# Nanobody design against dihydroorotase

Target, dihydroorotase from Aquimarina: MKKILIFALLSFFIAKGHGNTSNAQDPIEVGDILVIGKPSAQQYQHIHFPKTNFIIKKGGIPNYKSLIGERVIVTEVAQDKEGNRKITLKREDGRKFFNSISRVKINLEKALENKEVVLVR

Starting nanobody, numbered sequentially like the target: QVQLVESGGGLVQPGGSLRLSCAASGFTLSNYVPGWYRQAPGKQRELVARFAKSGRPLYADSVKGRFTISGDNAKNTVYLQMNSLKPEDTAVYYCNAFRNGSGDDDDFPEYWGQGTQVTVSS

A model of the two together, with the target as the first chain:
Amino acid sequence: MKKILIFALLSFFIAKGHGNTSNAQDPIEVGDILVIGKPSAQQYQHIHFPKTNFIIKKGGIPNYKSLIGERVIVTEVAQDKEGNRKITLKREDGRKFFNSISRVKINLEKALENKEVVLVR
Amino acid sequence: QVQLVESGGGLVQPGGSLRLSCAASGFTLSNYVPGWYRQAPGKQRELVARFAKSGRPLYADSVKGRFTISGDNAKNTVYLQMNSLKPEDTAVYYCNAFRNGSGDDDDFPEYWGQGTQVTVSS
């Protein structure tokens, strides 16, 4: 039992620190699907959700965690001056984010890198 | 004035096939991003298939290899070919179209059809 499996496990892929960050060159176009992940800090840093008071004024509930695992669709792809892609998202099912706004913008490369969004393969 | 009309639903045995059509009127469908959704009783509406803007098809995992989305710009119509149907595919199927853009509010309403029932009876 020990000879083959233990050596394979103990060959220690654990010592690799290769970057598994998002690939900034992944093709993204209008109609593509992403999944919202966890915020990379106390709040989302790379998804530009509305602020809590705006959501409440619109009659919504600012439960940002409720979006984890939810699917979104790309509605626009643009590049900034540095070549970073700024994309616009809508919810897959047509509902508004927090019952308040139908589309939000993200910094795609940073959102992917920090796992605030994930590509649907 | 603006309308999406689905057709082609019905009752089919497991393993059978259906072809759904969605005809757009009052707007040019090729300026929009069309897709197919379905909703079974008591479940959330889910995406089945969608075109990306380039024409590349996208599918839910549950239908990959069995369903094919296609379109005919001259007929202003999008199709869903459904093969190898299973009881789990029973739902109302909806056509949807949205316009690309970055608007900060509801400037870009989505259009939805009324739905067509697909029933796969074992």

All structures and outcomes here are computational predictions about the interface, not measurements.

## Design 1

Is complex formation favoured or disfavoured by the nanobody swaps F98L, G101A and E110G?

Strongly disfavoured, with no reliable binding arrangement predicted. Originally, F98 rests on target V30, I73, T75 and K90, G101's backbone hydrogen-bonds to target T75 and R103, and E110 salt-bridges target K90. Any of the swaps could be responsible.

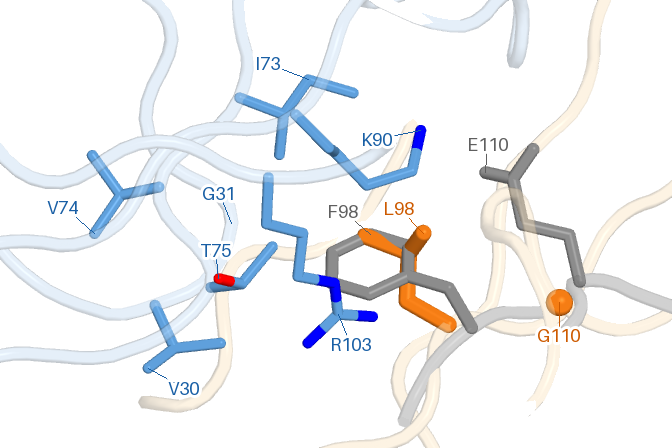
F98L and E110G on the earlier pose near target I73 and K90, with old side chains gray, new ones orange and target residues blue. These views use one predicted model apiece and draw its polar contacts as dashes; a bond that most other predictions lack is treated as absent in the text.

## Design 2

What do you predict for target engagement after F98G, S102I and F108L?

Probably much weaker engagement, with no dependable pose. The swaps remove F98's ring, S102's hydroxyl beside target E76, and F108's ring against target R103, plausibly costing both packing and hydrogen bonding.

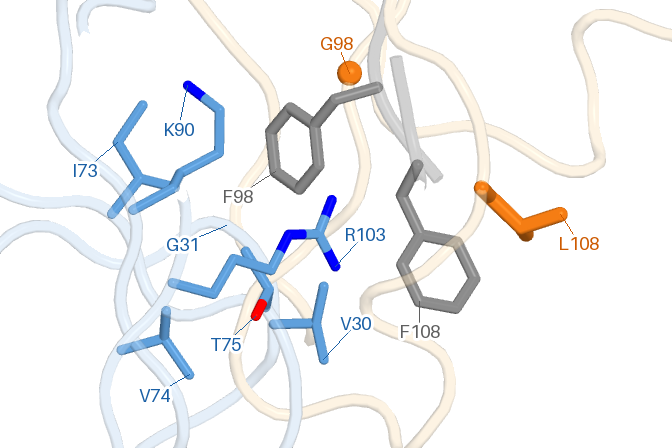
F98G and F108L on the earlier pose, near target V30, I73 and R103.

## Design 3

How do A52L, R99K and G101K change binding?

They erode predicted binding. L52 adds contact with target G31 and D32, but positions 99 and 101 lose their backbone hydrogen bonds to target R103, and 101 also those to T75. These losses may outweigh the added packing.

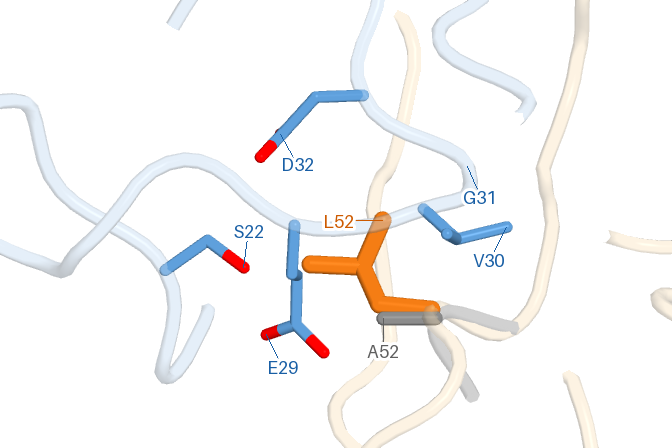
A52L near target E29, G31 and D32, with the old binder on the new pose.

## Design 4

Is binding better after V33Y and A52K, or not?

Better, the prediction says, and both swaps carry forward. Y33 rests against target V30, which valine only grazed. Where alanine simply touched target E29, K52 salt-bridges E29 and D32, taking over from binder R56. Lysine seems well suited to this acidic patch, though neither swap is tested alone.

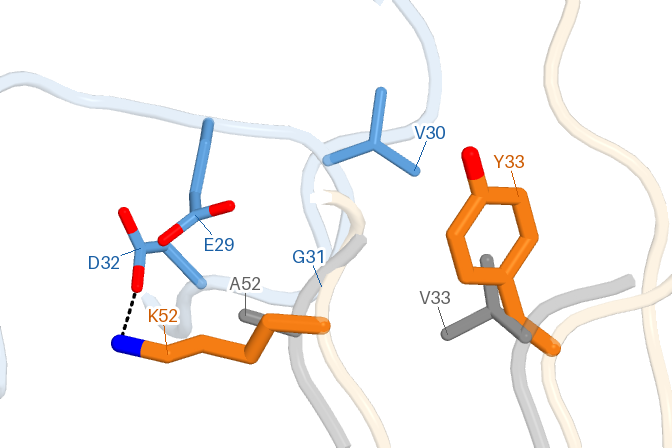
A52K and V33Y beside target E29, V30 and D32.

## Design 5

Do Y33M, S102K and E110W favour or disfavour complex formation?

They are predicted to disfavour it relative to design 4. M33 still touches target V30, but K102 gives up serine's contacts with target E76, T88 and K105. W110 trades the salt bridge with target K90 for packing against I73, E92 and G94, apparently insufficient compensation.

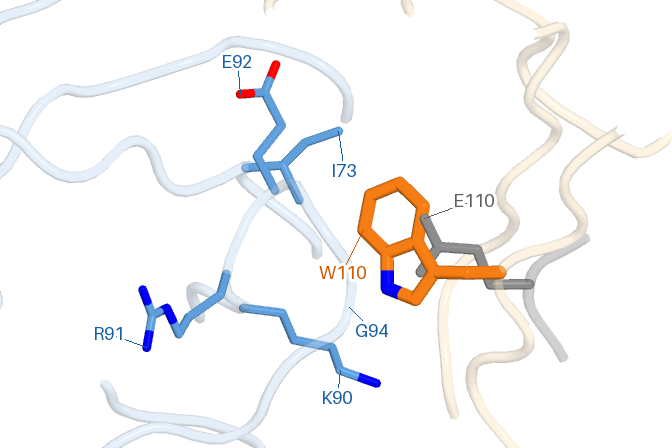
E110W near target I73, K90 and E92, with the old binder on the new pose.

## Design 6

What should K52E, K53P and N100W do to target engagement?

Probably weaken it greatly, and no convincing pose emerges. E52 would face like charges at target E29 and D32. Proline may disturb K53's backbone bonds to target E29 and V30, while tryptophan may crowd N100's site by target V30 and E76.

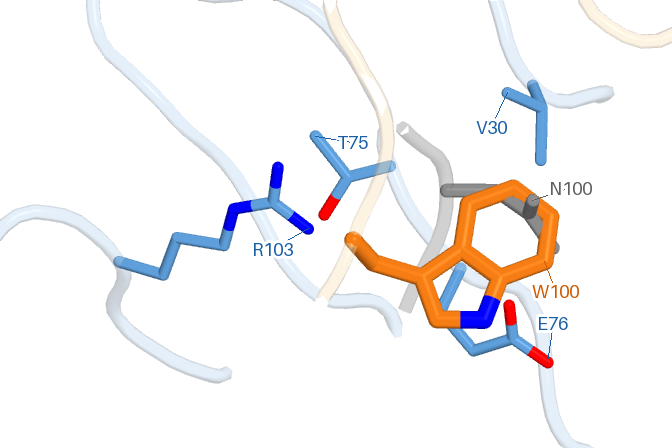
N100W on the earlier pose, near target V30 and E76.

## Design 7

Briefly, how do G103A and E110L affect binding?

They sharply erode modelled binding. Binder position 103 remains marginal to the interface. L110 reaches target D93 and G94 but cannot salt-bridge K90, which also loses contact with binder F98. The missing charge is a likely cause.

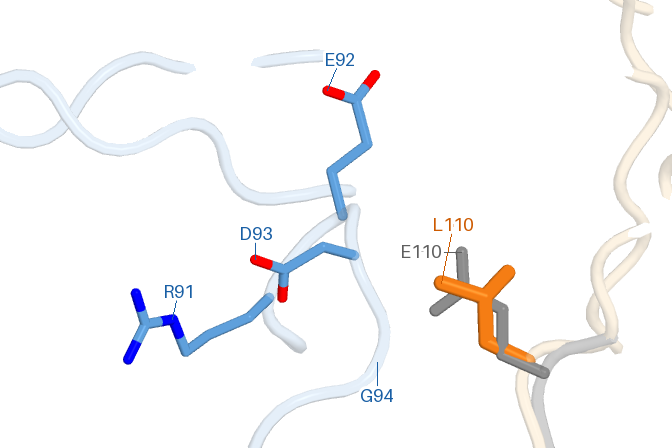
E110L near target D93 and G94, with the old binder on the new pose.

## Design 8

Do P57I, N100S and E110D make binding better, or not?

Yes, predicted binding improves, making this the best design so far. Where proline had no stable contact, I57 touches target G19 and forms backbone hydrogen bonds with N20 and S22, perhaps helped by the backbone NH that proline lacks. S100 keeps contact with target V30 but drops a hydrogen bond to E76. D110 preserves the bridge to target K90 and adds contact with G94. The swaps' contributions cannot be separated.

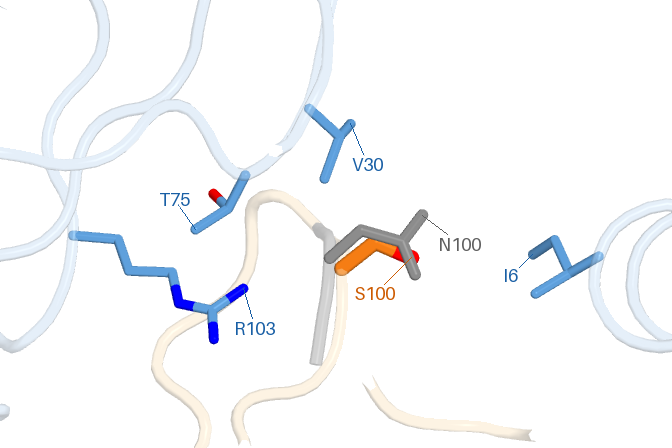
N100S near target V30 and T75, with the old binder on the new pose.

## Design 9

Is the complex favoured or disfavoured by N31S and F108Y?

Neither; the prediction is about the same, so design 8 stays. Position 31 loses a faint contact with target L10, and Y108 gains one with target R103. Both positions appear peripheral here.

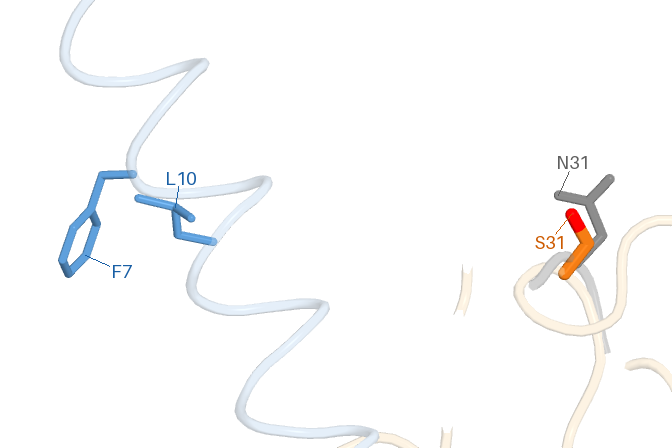
N31S near target F7 and L10.

## Design 10

What consequence do you expect from L29V and S54N?

Probably far weaker engagement. L29 only brushed target I14, but S54 hydrogen-bonded to target E29 through backbone and side chain. N54 does neither, and neighbouring K53 loses its own bond to target E29, suggesting that this turn needs a small polar residue.

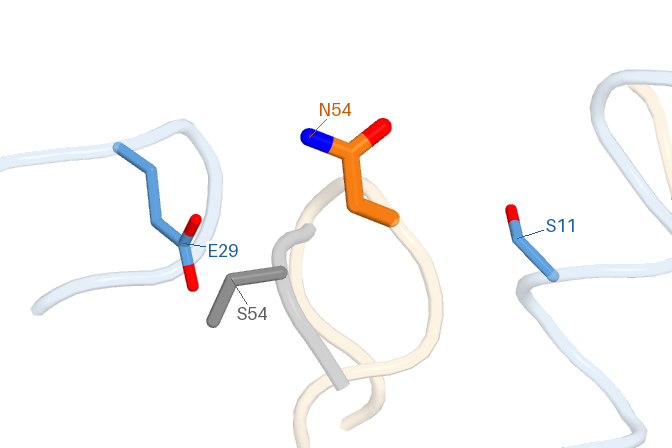
S54N near target S11 and E29.

## Design 11

How does binding respond to P34V, D104S and F108Y?

Computed binding stays roughly as is, and the swaps are not kept. Position 34 still has no stable contact, and 104 only skims target I101. Y108 now leans on target R103 without evident benefit.

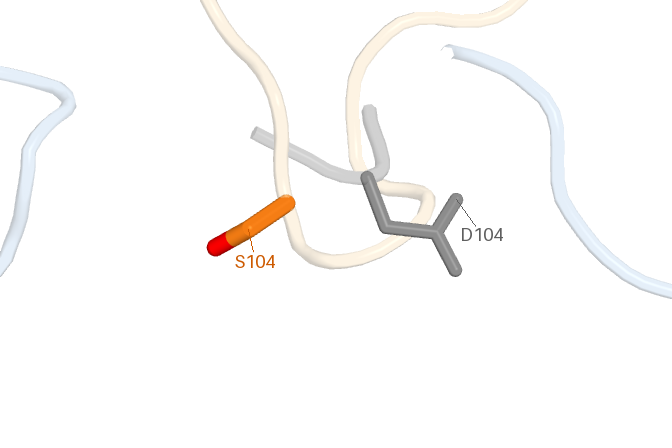
D104S, with the old binder on the new pose and no target residue close enough to draw.

## Design 12

Is binding better with G55D, Y59D and G101N?

No, it is predicted to be worse. N101 keeps a backbone bond to target T75 and adds side-chain bonds to T75 and R103. However, positions 55 and 59 lose their light contacts, and binder K53 and S54 lose backbone bonds to target E29, possibly the greater cost.

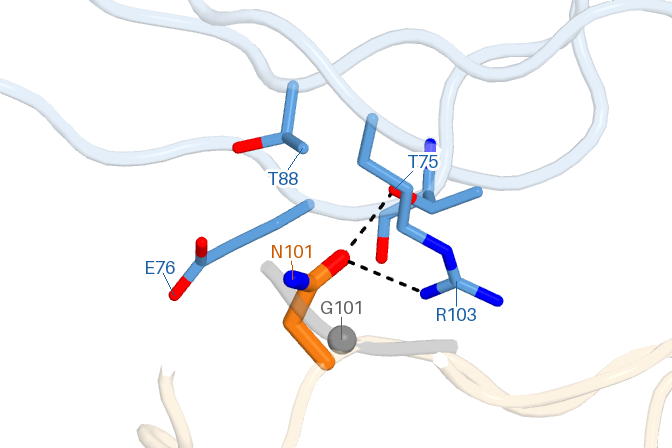
G101N among target T75, E76, T88 and R103.

## Design 13

Do D106N and D110N favour or disfavour the complex?

They heavily disfavour it in the prediction. The salt bridges from D106 to target K96 and from D110 to target K90 both vanish, although N110 hydrogen-bonds to target E92's backbone. Asparagine nearly matches aspartate in shape, which points to charge mattering at one or both positions.

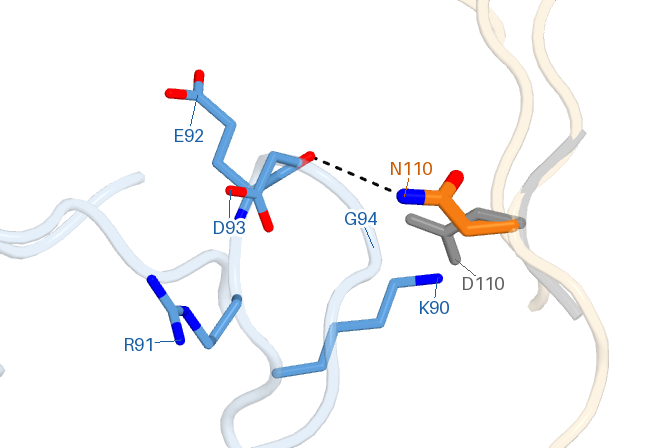
D110N near target K90 and E92, with the old binder on the new pose.

## Design 14

How would you expect engagement to change with G55R, G101S and D110S?

It probably becomes much weaker. R55 only grazes the target, S101 holds target T75 but loses the bond to R103, and S110 cannot salt-bridge target K90. Lost polar contacts again offer a plausible explanation.

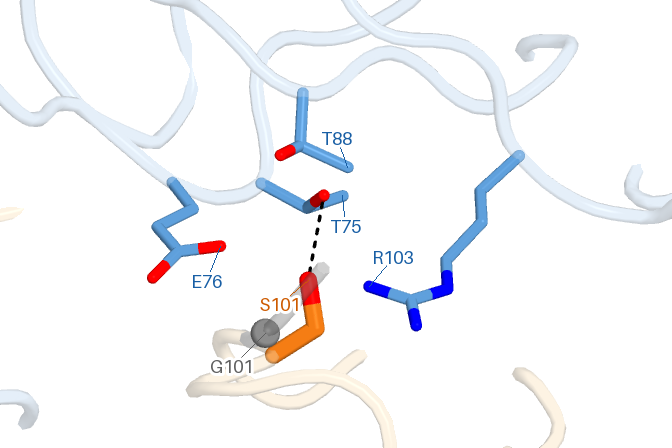
G101S near target T75 and R103.

## Design 15

What do F98D and D105Y do to binding?

They severely erode predicted binding, leaving no trustworthy pose. D98 would put a charge against hydrophobic target V30 and I73, while Y105 removes an acid beside target R103. Either could be costly.

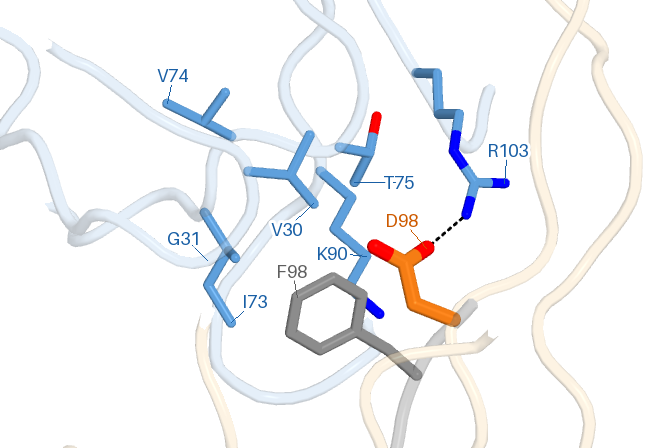
F98D near target V30, I73, T75 and K90.

## Design 16

Is binding better after K52M and G101Y, or not?

No, it is expected to be far worse, with no credible pose. Methionine cannot reproduce K52's salt bridges to target E29 and D32, and tyrosine may obstruct the backbone's close approach to target T75.

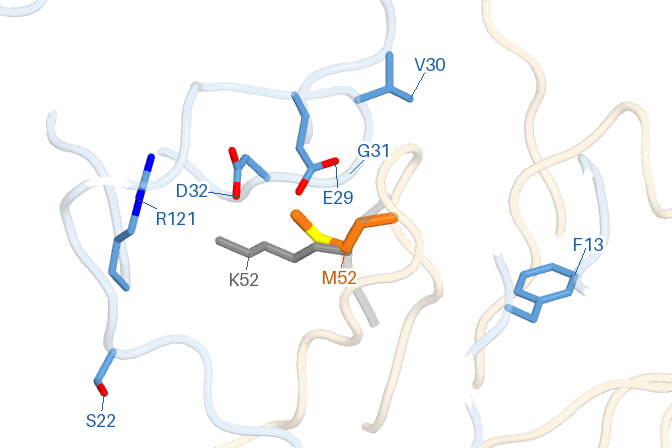
K52M near target S22, E29 and D32.

## What the predictions favour

Design 8 is the best overall, with far better predicted binding than the start. It carries V33Y, A52K, P57I, N100S and E110D.

Final sequence: QVQLVESGGGLVQPGGSLRLSCAASGFTLSNYYPGWYRQAPGKQRELVARFKKSGRILYADSVKGRFTISGDNAKNTVYLQMNSLKPEDTAVYYCNAFRSGSGDDDDFPDYWGQGTQVTVSS

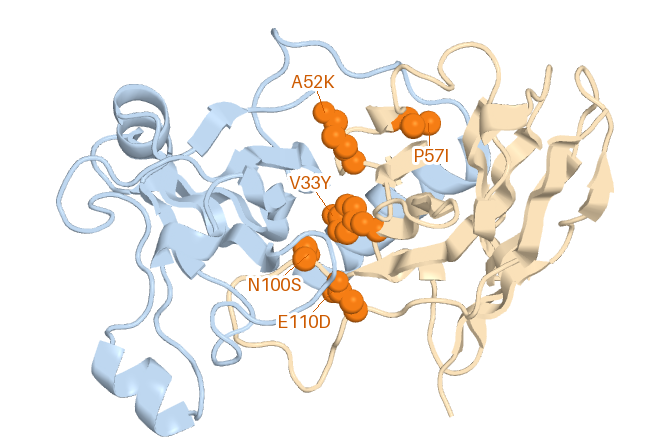
The final complex, with the target pale blue, the binder pale orange and side chains that differ from the start as orange spheres.

Because swaps always come in groups, preferences at single positions are inferences. In the binder's CDR2 loop, the predictions favour a positive K52 facing target E29 and D32, a small polar S54 beside target E29, and a backbone at 57 free to bond with target N20 and S22. Nearby, binder Y33 and K53 cover target V30.

In CDR3, they favour aromatic F98 on target V30 and I73, glycine at 101 against target T75, and serine at 102 beside target E76. They also favour acids at 106 and 110, paired with target K96 and K90 respectively.

The predictions argue against replacing binder F98 or G101, neutralising 110, or removing K52's positive charge, since every design containing such a swap fares worse.